# Substitutions in a minibinder against RecA

The target is recombinase RecA from Paracoccus, possibly a single domain of it.

Target sequence: MKIFVNSGSTATITATRDIVSGELVAEGALVGFAQADAAEGDLVAIVTEGVFQVDVLTATDVELGDVIYLDAGSLTTDATDTVRAGVAYSAGTSDGVTATVNVKINT

Starting binder: SSERDERIVEAIAKQVERGNLRAAYGFALALSPEFRERFLDPFFDAAQRGDEEAFGRVLEELARAVRSQ

Every structure and effect described here is computed, and none rests on a binding measurement.

## Helix 3 and neighbouring positions

Q: What does the binder substitution F44M, in helix 3, do?

A: It is predicted to be harmless. F44 lies against the target's loop residues D18, I19 and V20, while methionine keeps only the D18 contact, so full coverage of this loop seems dispensable. The parent sequence, meaning the best design so far, stays unchanged.

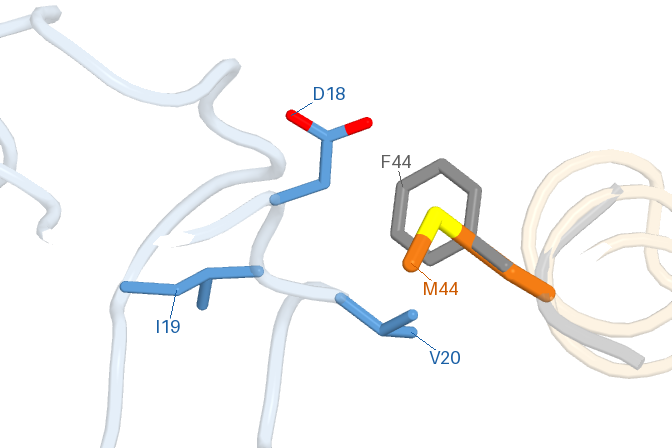
F44M beside the target's D18, I19 and V20, with the old side chain gray, the new one orange and target residues blue. Throughout, dashed lines are the polar contacts of just the one model drawn; the discussion ignores those that don't recur across predictions.

Q: How does a variant with R18N, F27K and F44W fare?

A: It is a much poorer predicted binder and is dropped. In the parent sequence, R18 on helix 1 forms a salt bridge with the target's D55, and F27 on helix 2 rests on the target's D55, L57 and S74. Losing the bridge, putting a charge at a packing site or enlarging F44 could each contribute, but the variant has no reliable pose to examine.

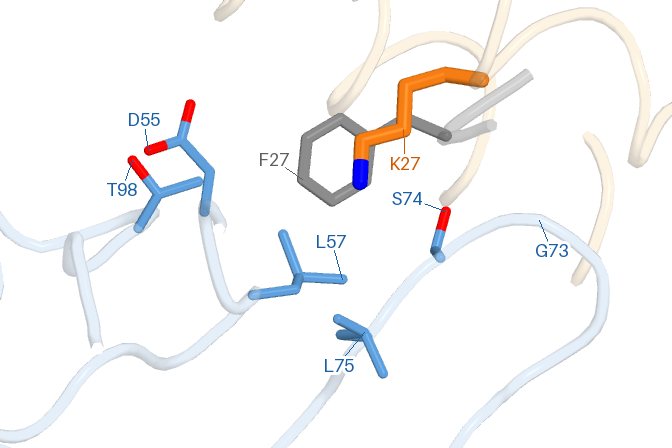
F27K among the target's D55, L57, S74 and L75.

Q: What follows from A47P in helix 3?

A: Binding is predicted to be greatly impaired, so alanine stays. A47 only grazes the target's V20, yet the variant cannot be placed with confidence. Proline lacks the backbone NH a helix needs and probably distorts helix 3.

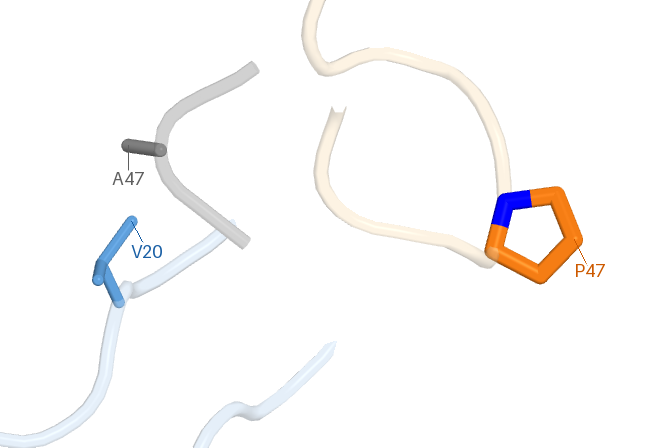
A47P near the target's V20, with the variant laid onto the parent sequence's pose.

Q: And A47G?

A: This variant is predicted to bind more weakly and is set aside, its pose uncertain. Glycine removes the methyl group near the target's V20 and makes the backbone more flexible. Both results suggest that alanine mainly supports the helix.

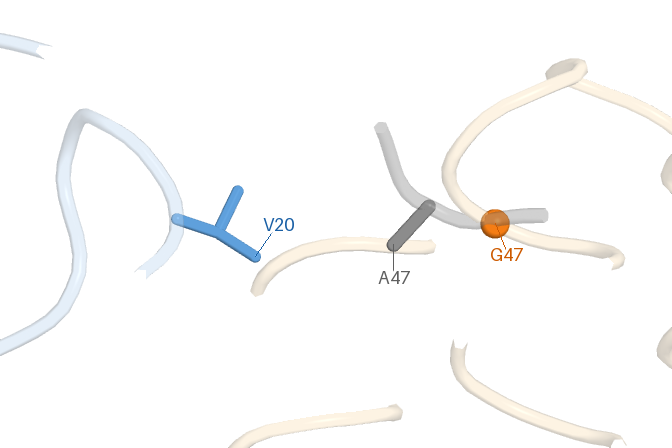
A47G near the target's V20.

Q: What happens when R7Y, Q15R and F44V are combined?

A: The combination is predicted to be very harmful and is discarded. On helix 1, R7 merely brushes the target's V97, while Q15 hydrogen-bonds to the target's D55. Arginine might crowd that aspartate, and valine is a smaller, poorer helix former at 44. No trustworthy pose emerges, and no single substitution can be blamed.

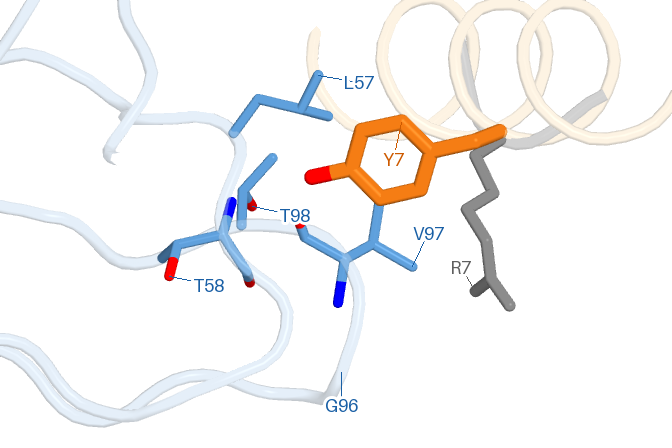
R7Y near the target's L57, V97 and T98, with the variant laid onto the parent sequence's pose.

## Helix 2 and the target's strands

Q: What is the effect of A23Q in helix 2?

A: It is predicted to improve binding, and the variant becomes the parent sequence. Alanine makes no lasting target contact. Glutamine reaches the target's strand at V54 and D55, packs against both and hydrogen-bonds to the D55 backbone. Its length and amide tip appear well suited to an exposed strand edge.

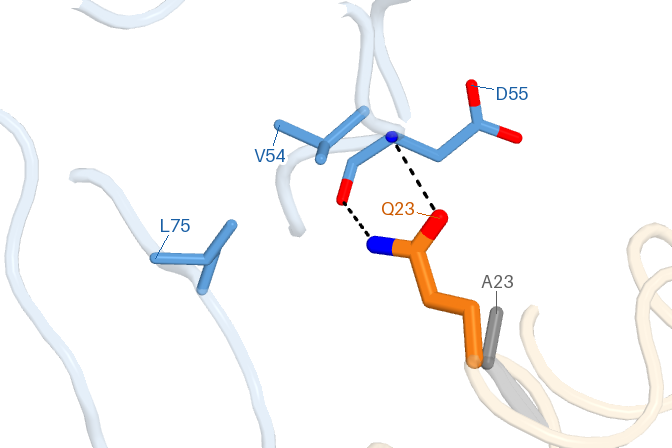
A23Q with the target's V54, D55 and L75.

Q: How does F27L compare with the new parent sequence?

A: It is predicted to bind far more weakly, so F27 is kept. The ring's contacts with the target's D55, L57 and S74 give way to an uncertain pose. Leucine is also hydrophobic, which suggests that this site needs the size and flat shape of the ring.

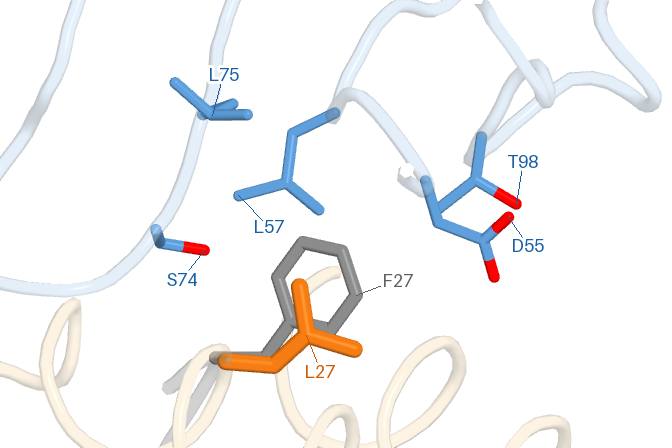
F27L beside the target's D55, L57 and S74.

Q: What do K14Q, F27Y and F44L do together?

A: They are predicted to impair binding severely and are not kept. Glutamine cannot reproduce the salt bridge from K14, on helix 1, to the target's D95. Tyrosine adds a hydroxyl at the F27 packing site, and leucine removes the ring at 44. Their effects cannot be separated, and the pose is unreliable.

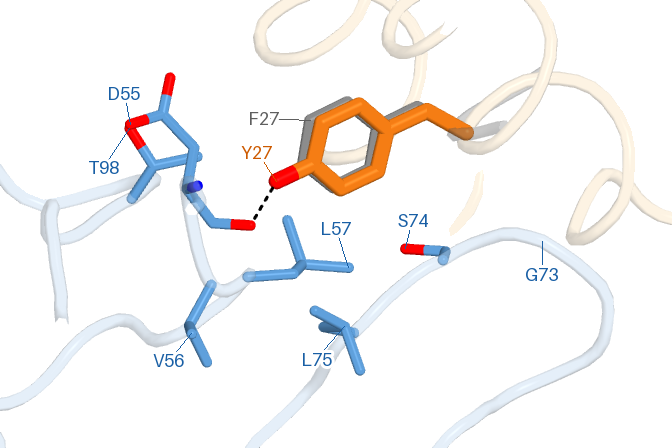
F27Y among the target's D55, L57, S74 and T98.

Q: What about E10V in helix 1?

A: Predicted binding is essentially unchanged, and the parent sequence stands. Both glutamate and valine touch the target's V97, so the contact apparently needs only a little hydrocarbon, whatever the charge.

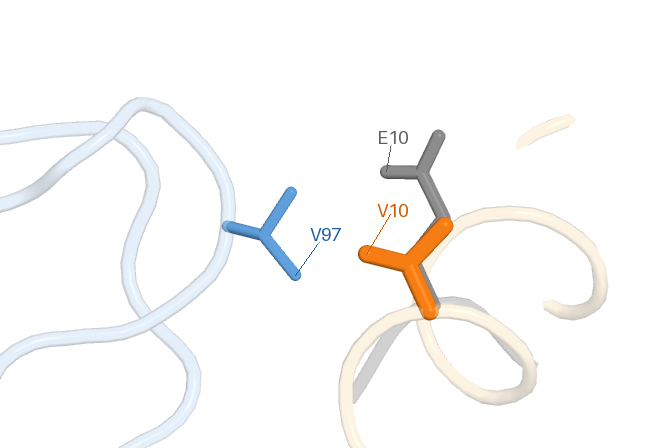
E10V next to the target's V97.

Q: How do R22E, G26T and A47L fare as a set?

A: The variant is a far poorer predicted binder, lacks a dependable pose and is rejected. On helix 2, R22 lies along the target's V20, S21 and G22, hydrogen-bonding to the S21 backbone, while G26 makes a backbone-to-backbone hydrogen bond with the target's S74. Glutamate may be repelled by this acidic surface, threonine may block the close backbone approach, and leucine adds bulk at 47. None is tested alone.

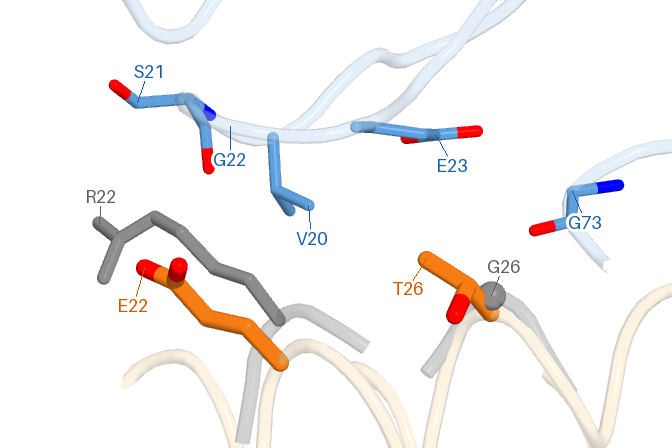
G26T and R22E near the target's V20, S21, G22, E23 and G73.

## Helix 1 and the target's aspartates

Q: What results from K14R with R18K?

A: The pair is predicted to be helpful and is carried forward. R14 keeps the salt bridge to the target's D95 and adds packing on D95 and V97, while K18 preserves the bridge to the target's D55. The binder's Y25 loses touch with the target's V20. Arginine's broader tip may explain the gain, though either substitution could be responsible.

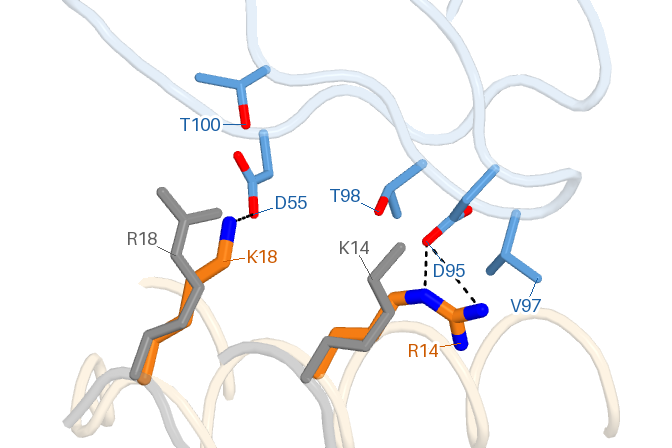
K14R and R18K with the target's D55, D95, V97 and T100.

Q: What do K18I and Y25E do?

A: Together they are predicted to be very harmful, so both are left out. Isoleucine cannot pair with the target's D55. On helix 2, glutamate replaces a ring resting on the target's E23 with a like charge. Either could explain why the complex is no longer modelled confidently.

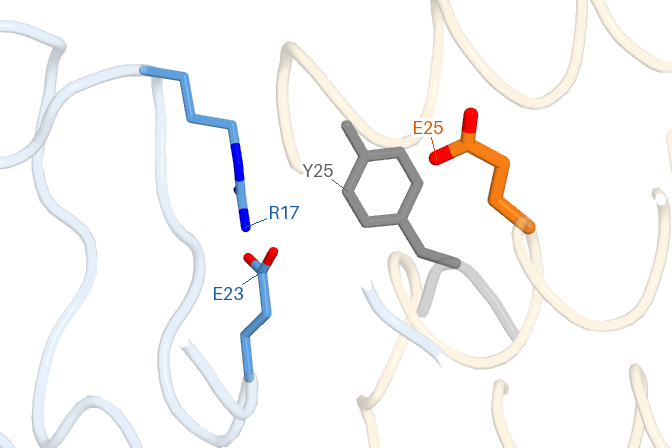
Y25E beside the target's R17 and E23.

Q: What does R4K, near the start of helix 1, change?

A: The variant is a better predicted binder and becomes the parent sequence. Both side chains form a salt bridge with the target's D71, so the contacts do not explain the gain.

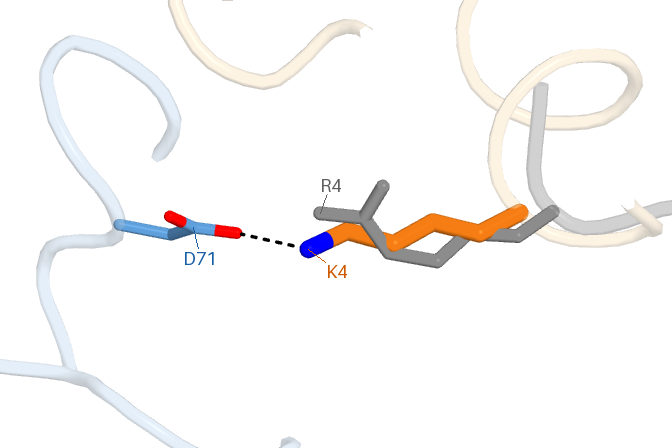
R4K with the target's D71.

## The loop after helix 1 and the face of helix 2

Q: How does the loop substitution N20M fare?

A: It is predicted to be neutral and is not adopted. Neither side chain contacts the target steadily. The binder's R22 gains a salt bridge to the target's D37 but leaves the target's G22, and the binder's Q23 loses its V54 packing and D55 backbone bond. These shifts may cancel out.

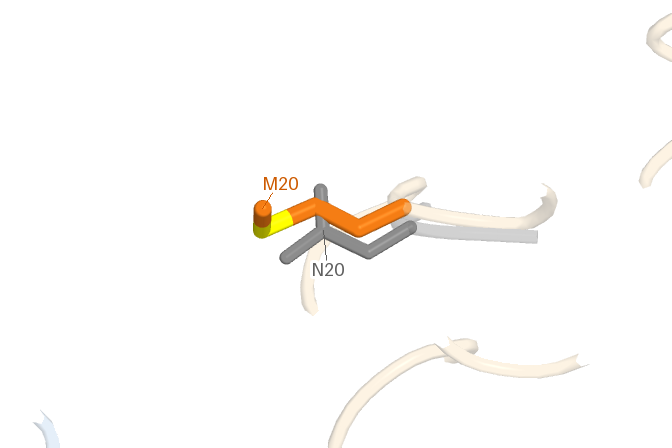
A close-up of N20M, with no target residue near enough to be drawn.

Q: What happens when N20M comes with Q15S and A63R?

A: This variant is predicted to bind much more tightly and becomes the parent sequence. S15 keeps the hydrogen bond to the target's D55 without glutamine's packing, and M20 now settles on the target's V54 and D55. The binder's K18, F27 and Q48 gain packing on the target's D55, V56 and V20, respectively. Since N20M alone is neutral, the small serine may be making room for methionine. R63 on helix 4 makes no steady target contact, but an indirect contribution remains possible.

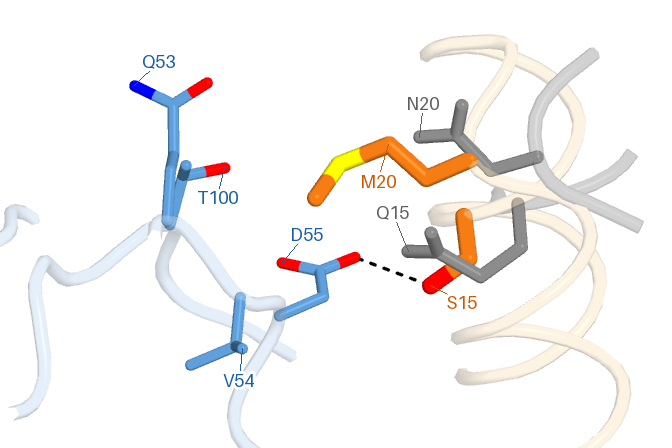
Q15S and N20M with the target's Q53, V54, D55 and T100.

Q: What is the effect of F27W with L29F, both in helix 2?

A: They are predicted to impair binding sharply and are discarded. W27 keeps most of phenylalanine's contacts but trades the target's T98 for L75. L29 touches the target's R17 and G73, whereas F29 touches only R17. The binder's Y25 gains a hydrogen bond to the target's D18 backbone, but G26 loses its bond to the target's S74, Q48 leaves the target's V20, and the binder's D41 nears the like-charged D18. The added bulk may push helix 2 out of place.

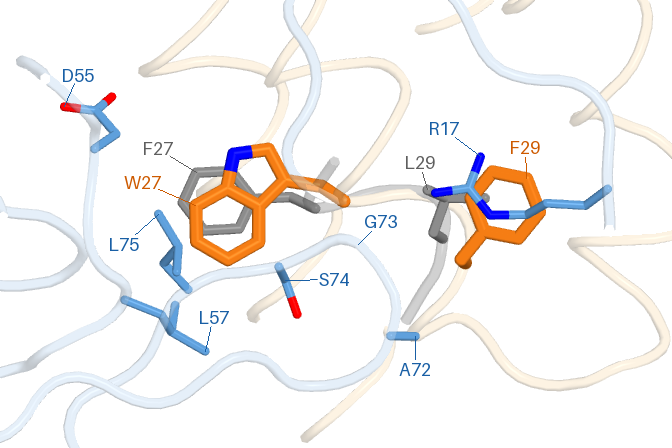
F27W and L29F with the target's R17, D55, L57, G73, S74 and L75.

Q: What does Y25Q do?

A: It gives a poorer predicted binder, so tyrosine stays. Y25 covers the target's V20 and E23, which glutamine only skims, and the binder's Q48 also loses contact with that valine. A broad ring seems to fit this surface better than a slim polar chain.

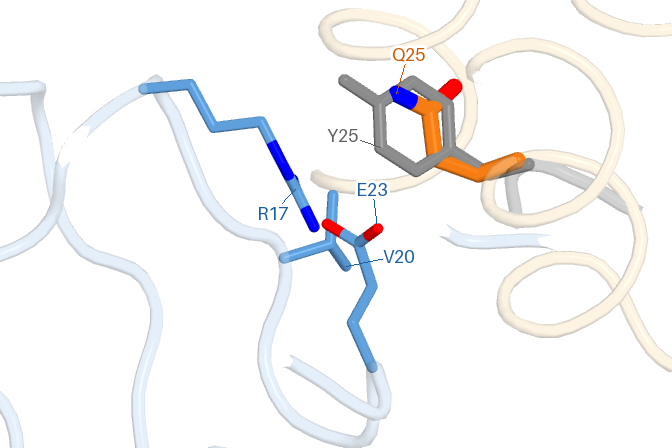
Y25Q beside the target's R17, V20 and E23.

## What the target wants from a binder

The best design carries R4K, K14R, Q15S, R18K, N20M, A23Q and A63R. It is a far better predicted binder than the starting design, with a confidently modelled interface.

Final binder: SSEKDERIVEAIARSVEKGMLRQAYGFALALSPEFRERFLDPFFDAAQRGDEEAFGRVLEELRRAVRSQ

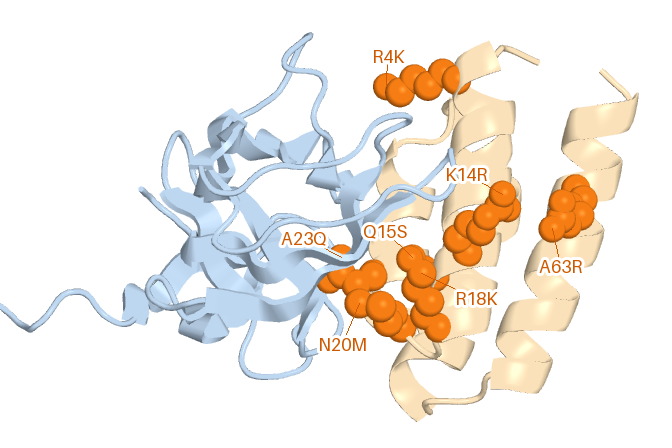
The final complex, with the target pale blue, the binder pale orange and side chains that differ from the start shown as orange spheres.

The predictions favor positive side chains on helix 1 facing the target's aspartates: K4 for D71, R14 for D95 and K18 for D55. Around the target's V54 and D55, they favor a binder glutamine at 23 to reach the backbone, and a small serine at 15 with methionine at 20, a pairing seen only alongside R63.

On helix 2, they favor phenylalanine at 27 against the target's D55–L57 strand and S74, and tyrosine at 25 over the target's V20 and E23. The binder's R22, G26 and L29 look worth keeping, although they are changed only in combinations. Binder position 10 tolerates valine, and 44 tolerates methionine.

The predictions argue against leucine at binder position 27, glutamine at 25, and proline or glycine at 47. With less certainty, they also discourage removing the salt bridges, adding acidic residues opposite acidic target patches, and adding bulk where helix 2 meets the target's G73 and S74.